# Reshaping a minibinder against an Enterococcus hirae protein

Let's begin with the surface our binder covers. It is a mostly helical patch of leucine, isoleucine and valine, with lysines and an arginine nearby and an aspartate on a neighbouring loop. It belongs to our target, the toxin Cry1Ac domain D-VI-related protein of Enterococcus hirae. Every structure and outcome here is computed, and none is measured.

Here is the target, possibly one domain of the protein: MTVNAAQQVTVSDSTVRNAVEAVNNLFTDNTYTTLSPNTTTETIKEARTLILKAVGKCDIVHLSNLCKKAESLLLESTNSVDSAVLNAVEAVNNLFTDNT

And here is our starting 94-residue minibinder: SATMDAYLAEFENELKANPGEVRTPIQKVSGKMIDEILGMSSATVKQASVREFIQRAAKIAGDNPKVSADNKAYVKATAKAFIELALEAIEENS

The binder meets this patch with helices 2 and 4. We compare each mutant with the parent sequence, meaning the best design so far.

## p.Leu85Arg

Probably, p.Leu85Arg leaves the binder holding the target far less tightly, the prediction says. In helix 4, Leu85 nestles against target Arg48, Ile51, Leu52 and Ile60. Arginine gives no reliable pose, plausibly because a positive charge suits neither those greasy residues nor Arg48. We keep leucine.

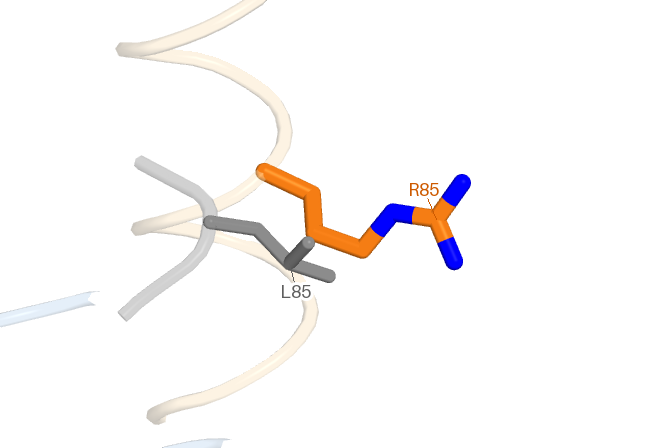
Here is p.Leu85Arg, old binder overlaid on the new pose, with the old side chain gray and the new orange; target residues, otherwise blue, are too distant to appear. These views use one predicted model apiece and draw its polar contacts as dashes; the text follows the consensus of the predictions, so the two can differ.

## p.Ile34Arg and p.Ile54Ala

Swapping in p.Ile34Arg and p.Ile54Ala is predicted to make a far stronger binder. In helix 2, Ile34 touches target Leu52 and Val55. Arginine still touches Leu52 and hydrogen-bonds to the backbone of Leu52, Lys53 and Val55, where a helix ends and likely offers free carbonyls. Binder position 54, in helix 3, makes no steady contact either way, but we can't separate the changes. Both enter the parent sequence.

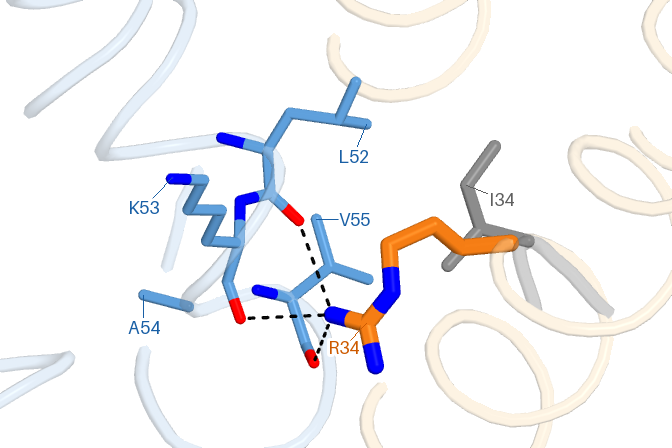
This overlay shows p.Ile34Arg beside target Leu52, Lys53 and Val55.

## p.Glu91Asp

For the p.Glu91Asp mutant, predicted affinity relative to the parent sequence stays about level. Neither acid at this helix 4 position holds onto the target, so shortening it seems to cost little. Glu91 stays.

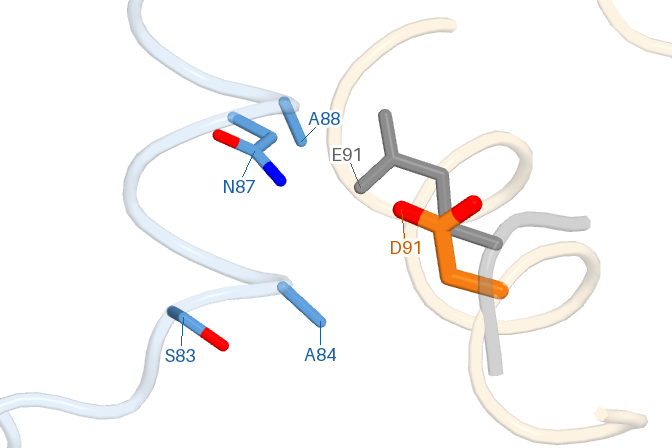
We see p.Glu91Asp near target Ala84 and Asn87.

## p.Lys76Tyr and p.Lys80Val

Together, p.Lys76Tyr and p.Lys80Val probably loosen the binder's modelled grip. Neither helix 4 position has a steady target contact before or after, so the contacts don't explain the loss. We keep both lysines.

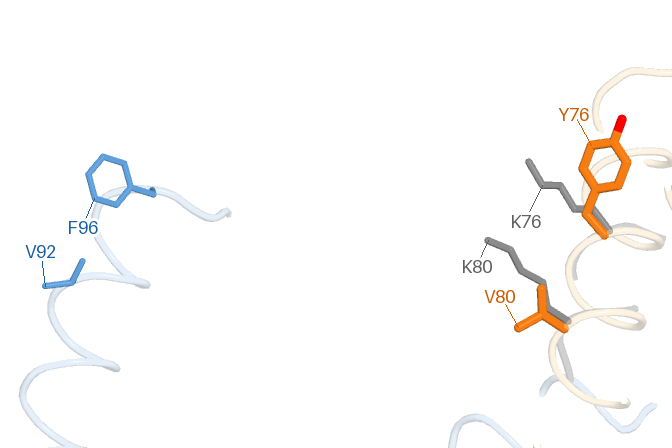
Target Val92 and Phe96 accompany p.Lys76Tyr and p.Lys80Val.

## p.Glu88Tyr

Swapping in p.Glu88Tyr is expected to give a weaker binder. In helix 4, Glu88 forms a salt bridge with target Arg48. Tyrosine instead lies against Lys45, Arg48, Asp82, Ala84 and Val85, and hydrogen-bonds to Asp82. Perhaps that extra contact can't repay losing a charge partner. Glu88 remains.

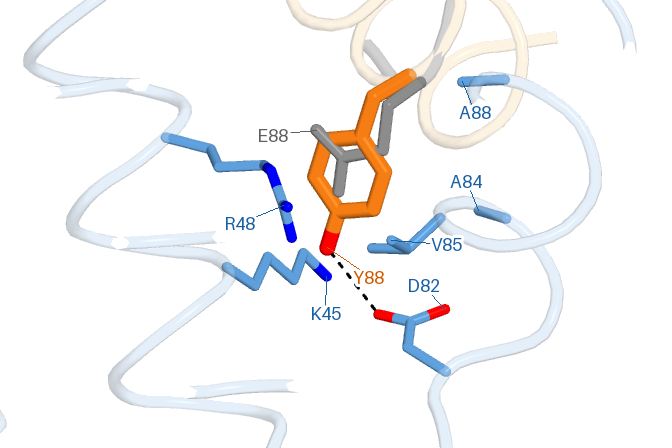
Here p.Glu88Tyr sits among target Lys45, Arg48, Asp82 and Val85.

## p.Glu91Asp and p.Glu92Asp

With p.Glu91Asp and p.Glu92Asp, computed affinity holds roughly steady. At the end of helix 4, position 91 still has no lasting partner, and either acid at 92 pairs with target Lys45. We carry neither forward.

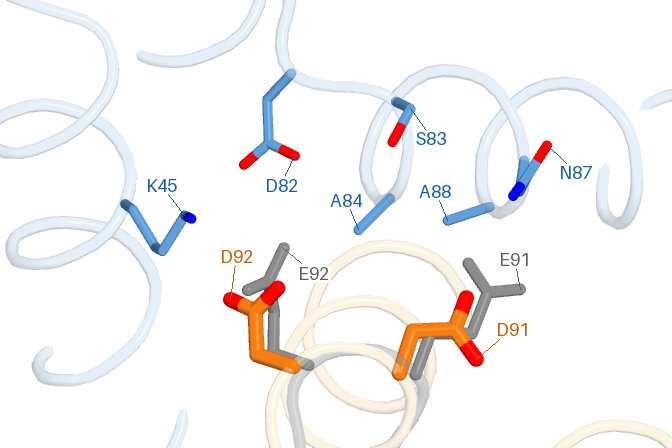
We see p.Glu91Asp and p.Glu92Asp near target Lys45, Asp82 and Asn87.

## p.Ala89Tyr

Probably, p.Ala89Tyr leaves the binder gripping far more tightly, as modelled. Alanine, in helix 4, only grazes target Leu52, while tyrosine rests on both Thr49 and Leu52. The ring seems to cover surface that a methyl group can't reach. Elsewhere, binder Lys76 gains a salt bridge to target Asp98, and binder Glu88 loses its bridge to Arg48. Tyr89 joins the parent sequence.

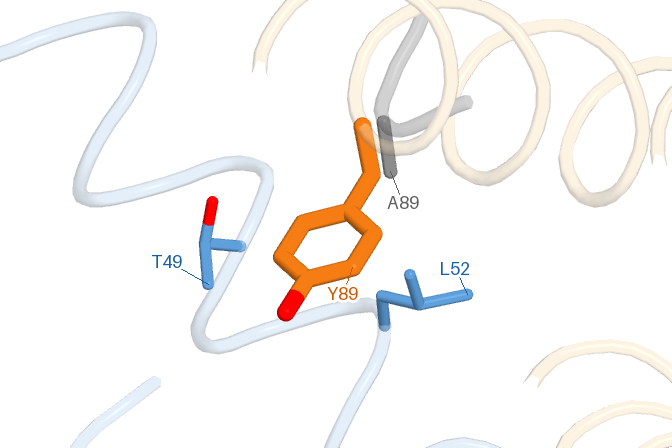
Here p.Ala89Tyr faces target Thr49 and Leu52.

## p.Glu92Asp

Swapping in p.Glu92Asp alone is predicted to leave an about equally good binder. The shorter acid stops leaning on target Lys45 and Ala84 but keeps the Lys45 salt bridge, which may be what counts. The parent sequence stands.

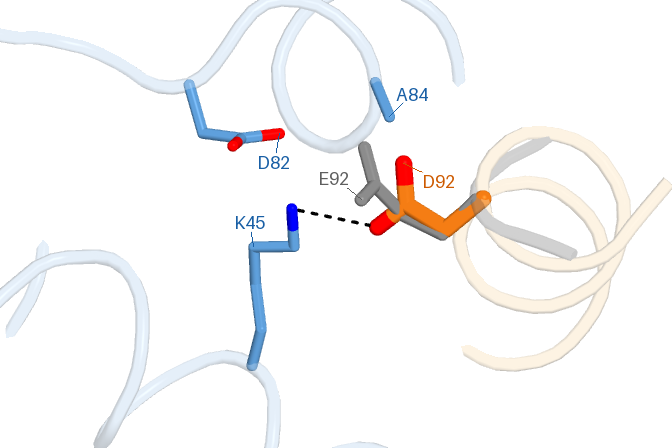
Target Lys45, Asp82 and Ala84 surround p.Glu92Asp.

## p.Arg34Lys and p.Val45Glu

For the mutant with p.Arg34Lys and p.Val45Glu, expected affinity barely moves. Lysine keeps the backbone hydrogen bond to target Lys53 and touches Leu52 and Val55, apparently covering much of arginine's job. Binder position 45, in helix 3, has no steady contact either way. Neither change is kept.

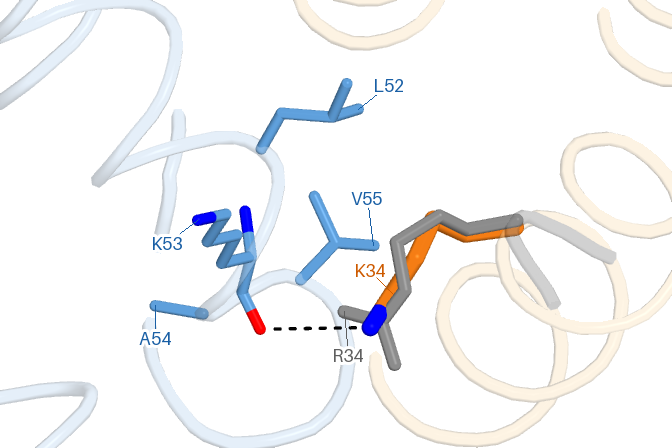
We see p.Arg34Lys beside target Leu52, Lys53 and Val55.

## p.Ala81Val and p.Glu92Pro

Combining p.Ala81Val and p.Glu92Pro probably leaves modelled binding far looser. In helix 4, Ala81 sits against target Ile60. Valine also meets Val61 and Ser64, and the pose shifts, which suggests crowding. Meanwhile, proline loses the bridge to target Lys45 and may distort the helix end. Either could be responsible, and we drop both.

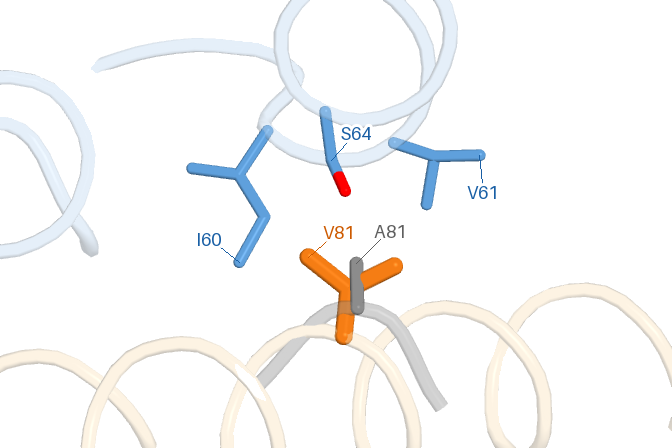
Here p.Ala81Val faces target Ile60, Val61 and Ser64.

## p.Gln55Tyr

Bringing in p.Gln55Tyr is expected to give a comparable binder. In helix 3, Gln55 touches target Leu95. Tyrosine lets go, so that contact looks dispensable here. Gln55 stays.

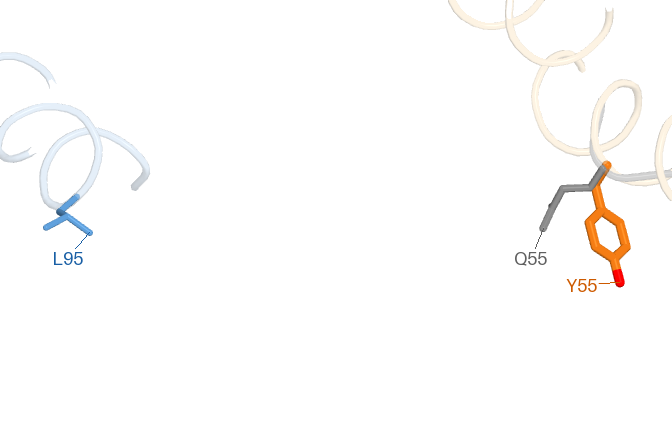
Target Leu95 appears beside p.Gln55Tyr.

## p.Lys76Ile

For p.Lys76Ile, predicted affinity stays near that of the parent sequence. Isoleucine gives up lysine's contact with target Phe96 and its bridge to Asp98. Binder Glu88 regains its bridge to target Arg48, which might compensate. We retain Lys76.

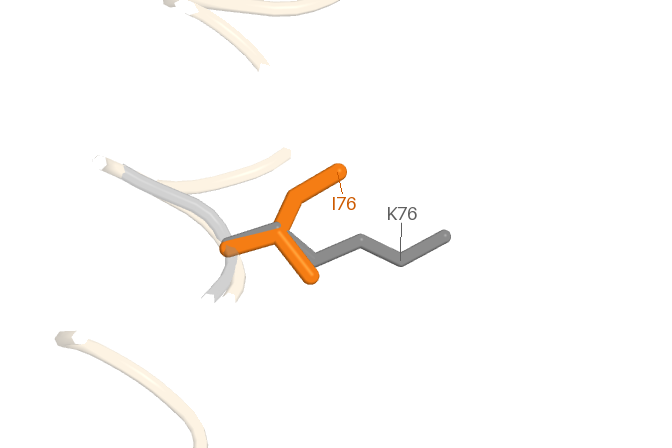
This overlay shows p.Lys76Ile, with no target residue near enough to draw.

## p.Ile83Ala and p.Glu92Asp

Probably, p.Ile83Ala with p.Glu92Asp tightens binding, by the prediction. In helix 4, Ile83 contacts target Val92, Leu95 and Phe96, whereas alanine merely brushes Val92. Binder Ala54 now reaches target Phe96, and binder Phe82 reaches Leu52, as though less bulk lets the surfaces settle together. Binder Asp92 keeps the bridge to target Lys45. Since that change alone is neutral, I suspect the alanine, or the combination. Both enter the parent sequence.

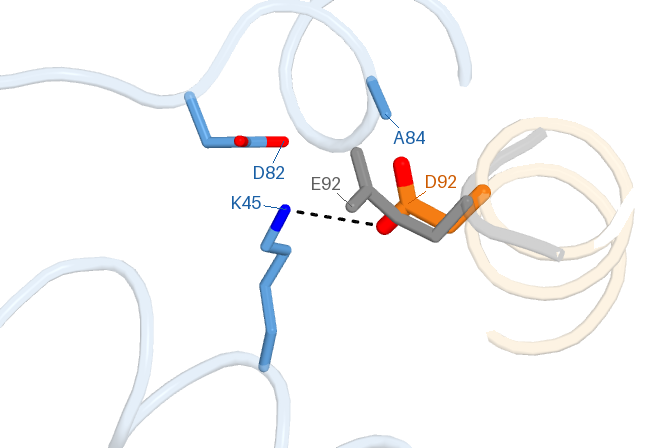
We see p.Glu92Asp with target Lys45, Asp82 and Ala84.

## p.Phe82His and p.Glu88Ala

Swapping in p.Phe82His and p.Glu88Ala leaves a binder of similar computed strength. In helix 4, histidine keeps phenylalanine's contact with target Val55 but loses Leu52. Alanine keeps target Ala84 and Val85 but loses Lys45 and the Arg48 bridge. So that bridge seems optional, and the earlier trouble with tyrosine at 88 may owe more to bulk. We adopt neither.

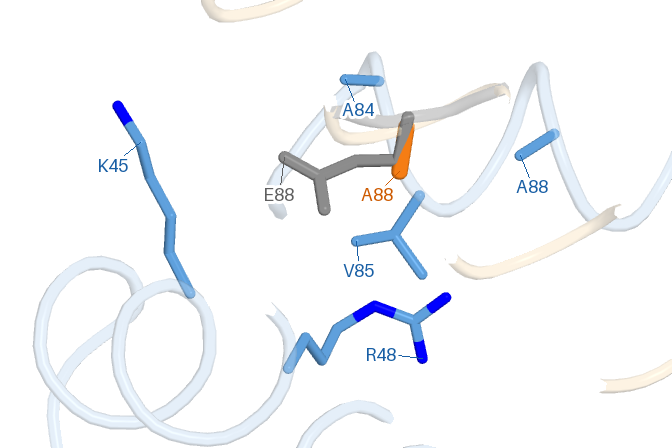
Here p.Glu88Ala lies near target Lys45, Arg48, Ala84 and Val85.

## p.Ser41Lys and p.Asp92Leu

For the p.Ser41Lys and p.Asp92Leu mutant, predicted affinity falls. Leucine touches target Lys45 and Ala84 but can't form aspartate's salt bridge. That is a plausible cause, although binder loop position 41, without steady contact either way, could contribute. The parent sequence stands.

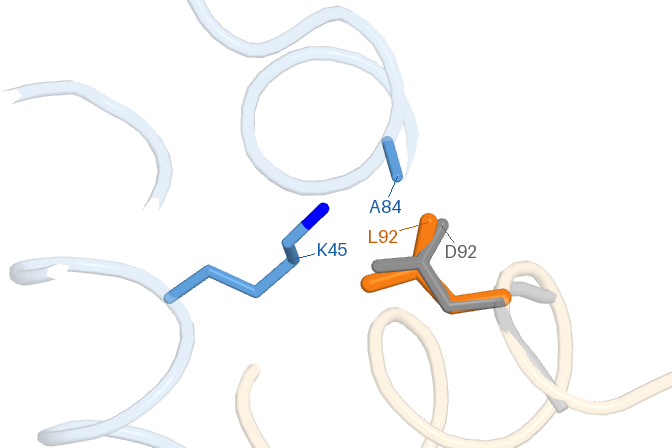
Target Lys45 and Ala84 appear with p.Asp92Leu.

## p.Thr3Glu and p.Arg34Lys

Pairing p.Thr3Glu with p.Arg34Lys probably leaves modelled binding about as tight. Lysine preserves the backbone hydrogen bonds to target Lys53 and Val55, though not Leu52, and again seems a fair substitute. Binder position 3, in helix 1, has no lasting contact in either form. Neither goes forward.

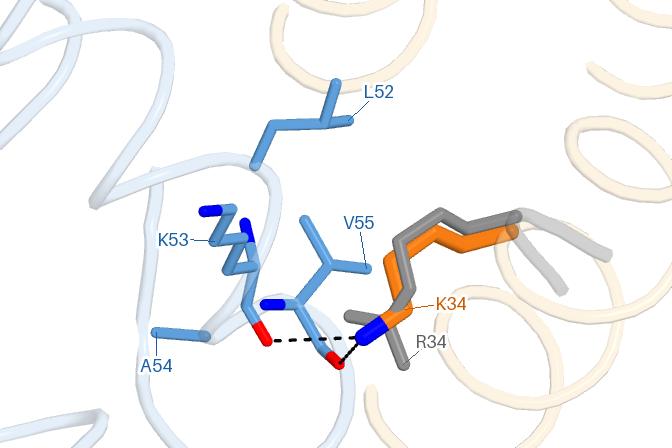
Here p.Arg34Lys faces target Leu52, Lys53 and Val55.

## p.Ala77Tyr and p.Leu87Phe

Swapping in p.Ala77Tyr and p.Leu87Phe is predicted to weaken the binder. Both sit in helix 4. Tyrosine touches target Val61, just as alanine does, while phenylalanine extends leucine's contact with target Ala88 to Ala91, Val92 and Leu95. The rings may be too bulky, but the contacts don't show why binding suffers. We keep neither.

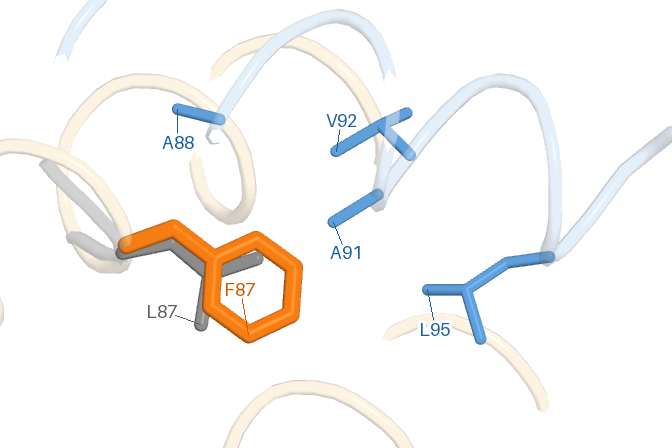
We see p.Leu87Phe against target Ala88, Ala91, Val92 and Leu95.

## p.Lys76Phe and p.Lys80Met

With p.Lys76Phe and p.Lys80Met, computed affinity drops. In this parent sequence both lysines lie against target Phe96, and Lys80 also meets Val92. Their replacements hold neither, and binder helix 3 loses contacts with target Leu95 and Phe96. Yet the earlier double replacement hurts without any such lysine contacts, so charge or helix stability may matter too. The lysines stay.

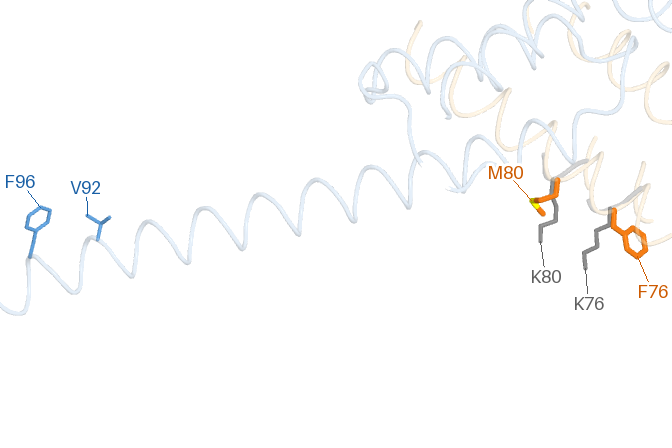
Here p.Lys76Phe and p.Lys80Met appear with target Val92 and Phe96.

## What this target wants from a binder

Our best design carries p.Ile34Arg, p.Ile54Ala, p.Ile83Ala, p.Ala89Tyr and p.Glu92Asp, and is predicted to bind far better than the start.

Its sequence is: SATMDAYLAEFENELKANPGEVRTPIQKVSGKMRDEILGMSSATVKQASVREFAQRAAKIAGDNPKVSADNKAYVKATAKAFAELALEYIEDNS

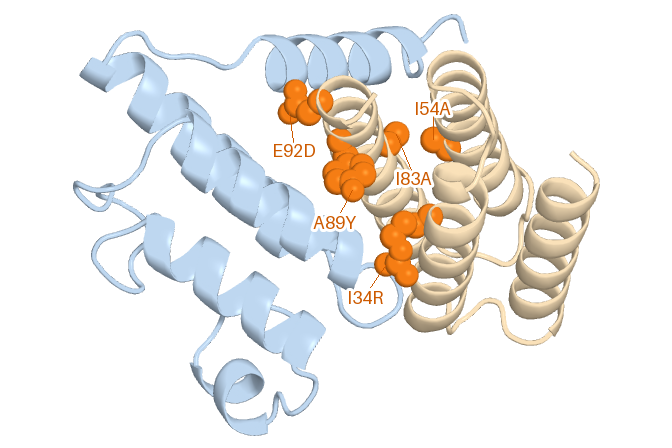
The whole complex shows the target in pale blue, the binder in pale orange, and side chains changed from the start as orange spheres.

So what do the predictions favor? Around target Leu52, they favor leucine at binder position 85, tyrosine at 89, and a long, positive hydrogen-bond donor at 34, either arginine or lysine. At the edge, they favor an acid of either length at binder position 92, facing target Lys45. Binder Arg23 and Tyr74 hold target Asp59, and binder Glu84 pairs with target Lys68, though no mutant tests them.

From paired changes, and so less certainly, the predictions favor small side chains at binder positions 54, 77, 81 and 83, and leucine at 87. They disfavor arginine at 85, tyrosine at 88, hydrophobic replacements for Lys76 and Lys80 together, and probably proline or leucine at 92. On this surface, a bigger side chain that touches more of the target is often predicted to bind less well.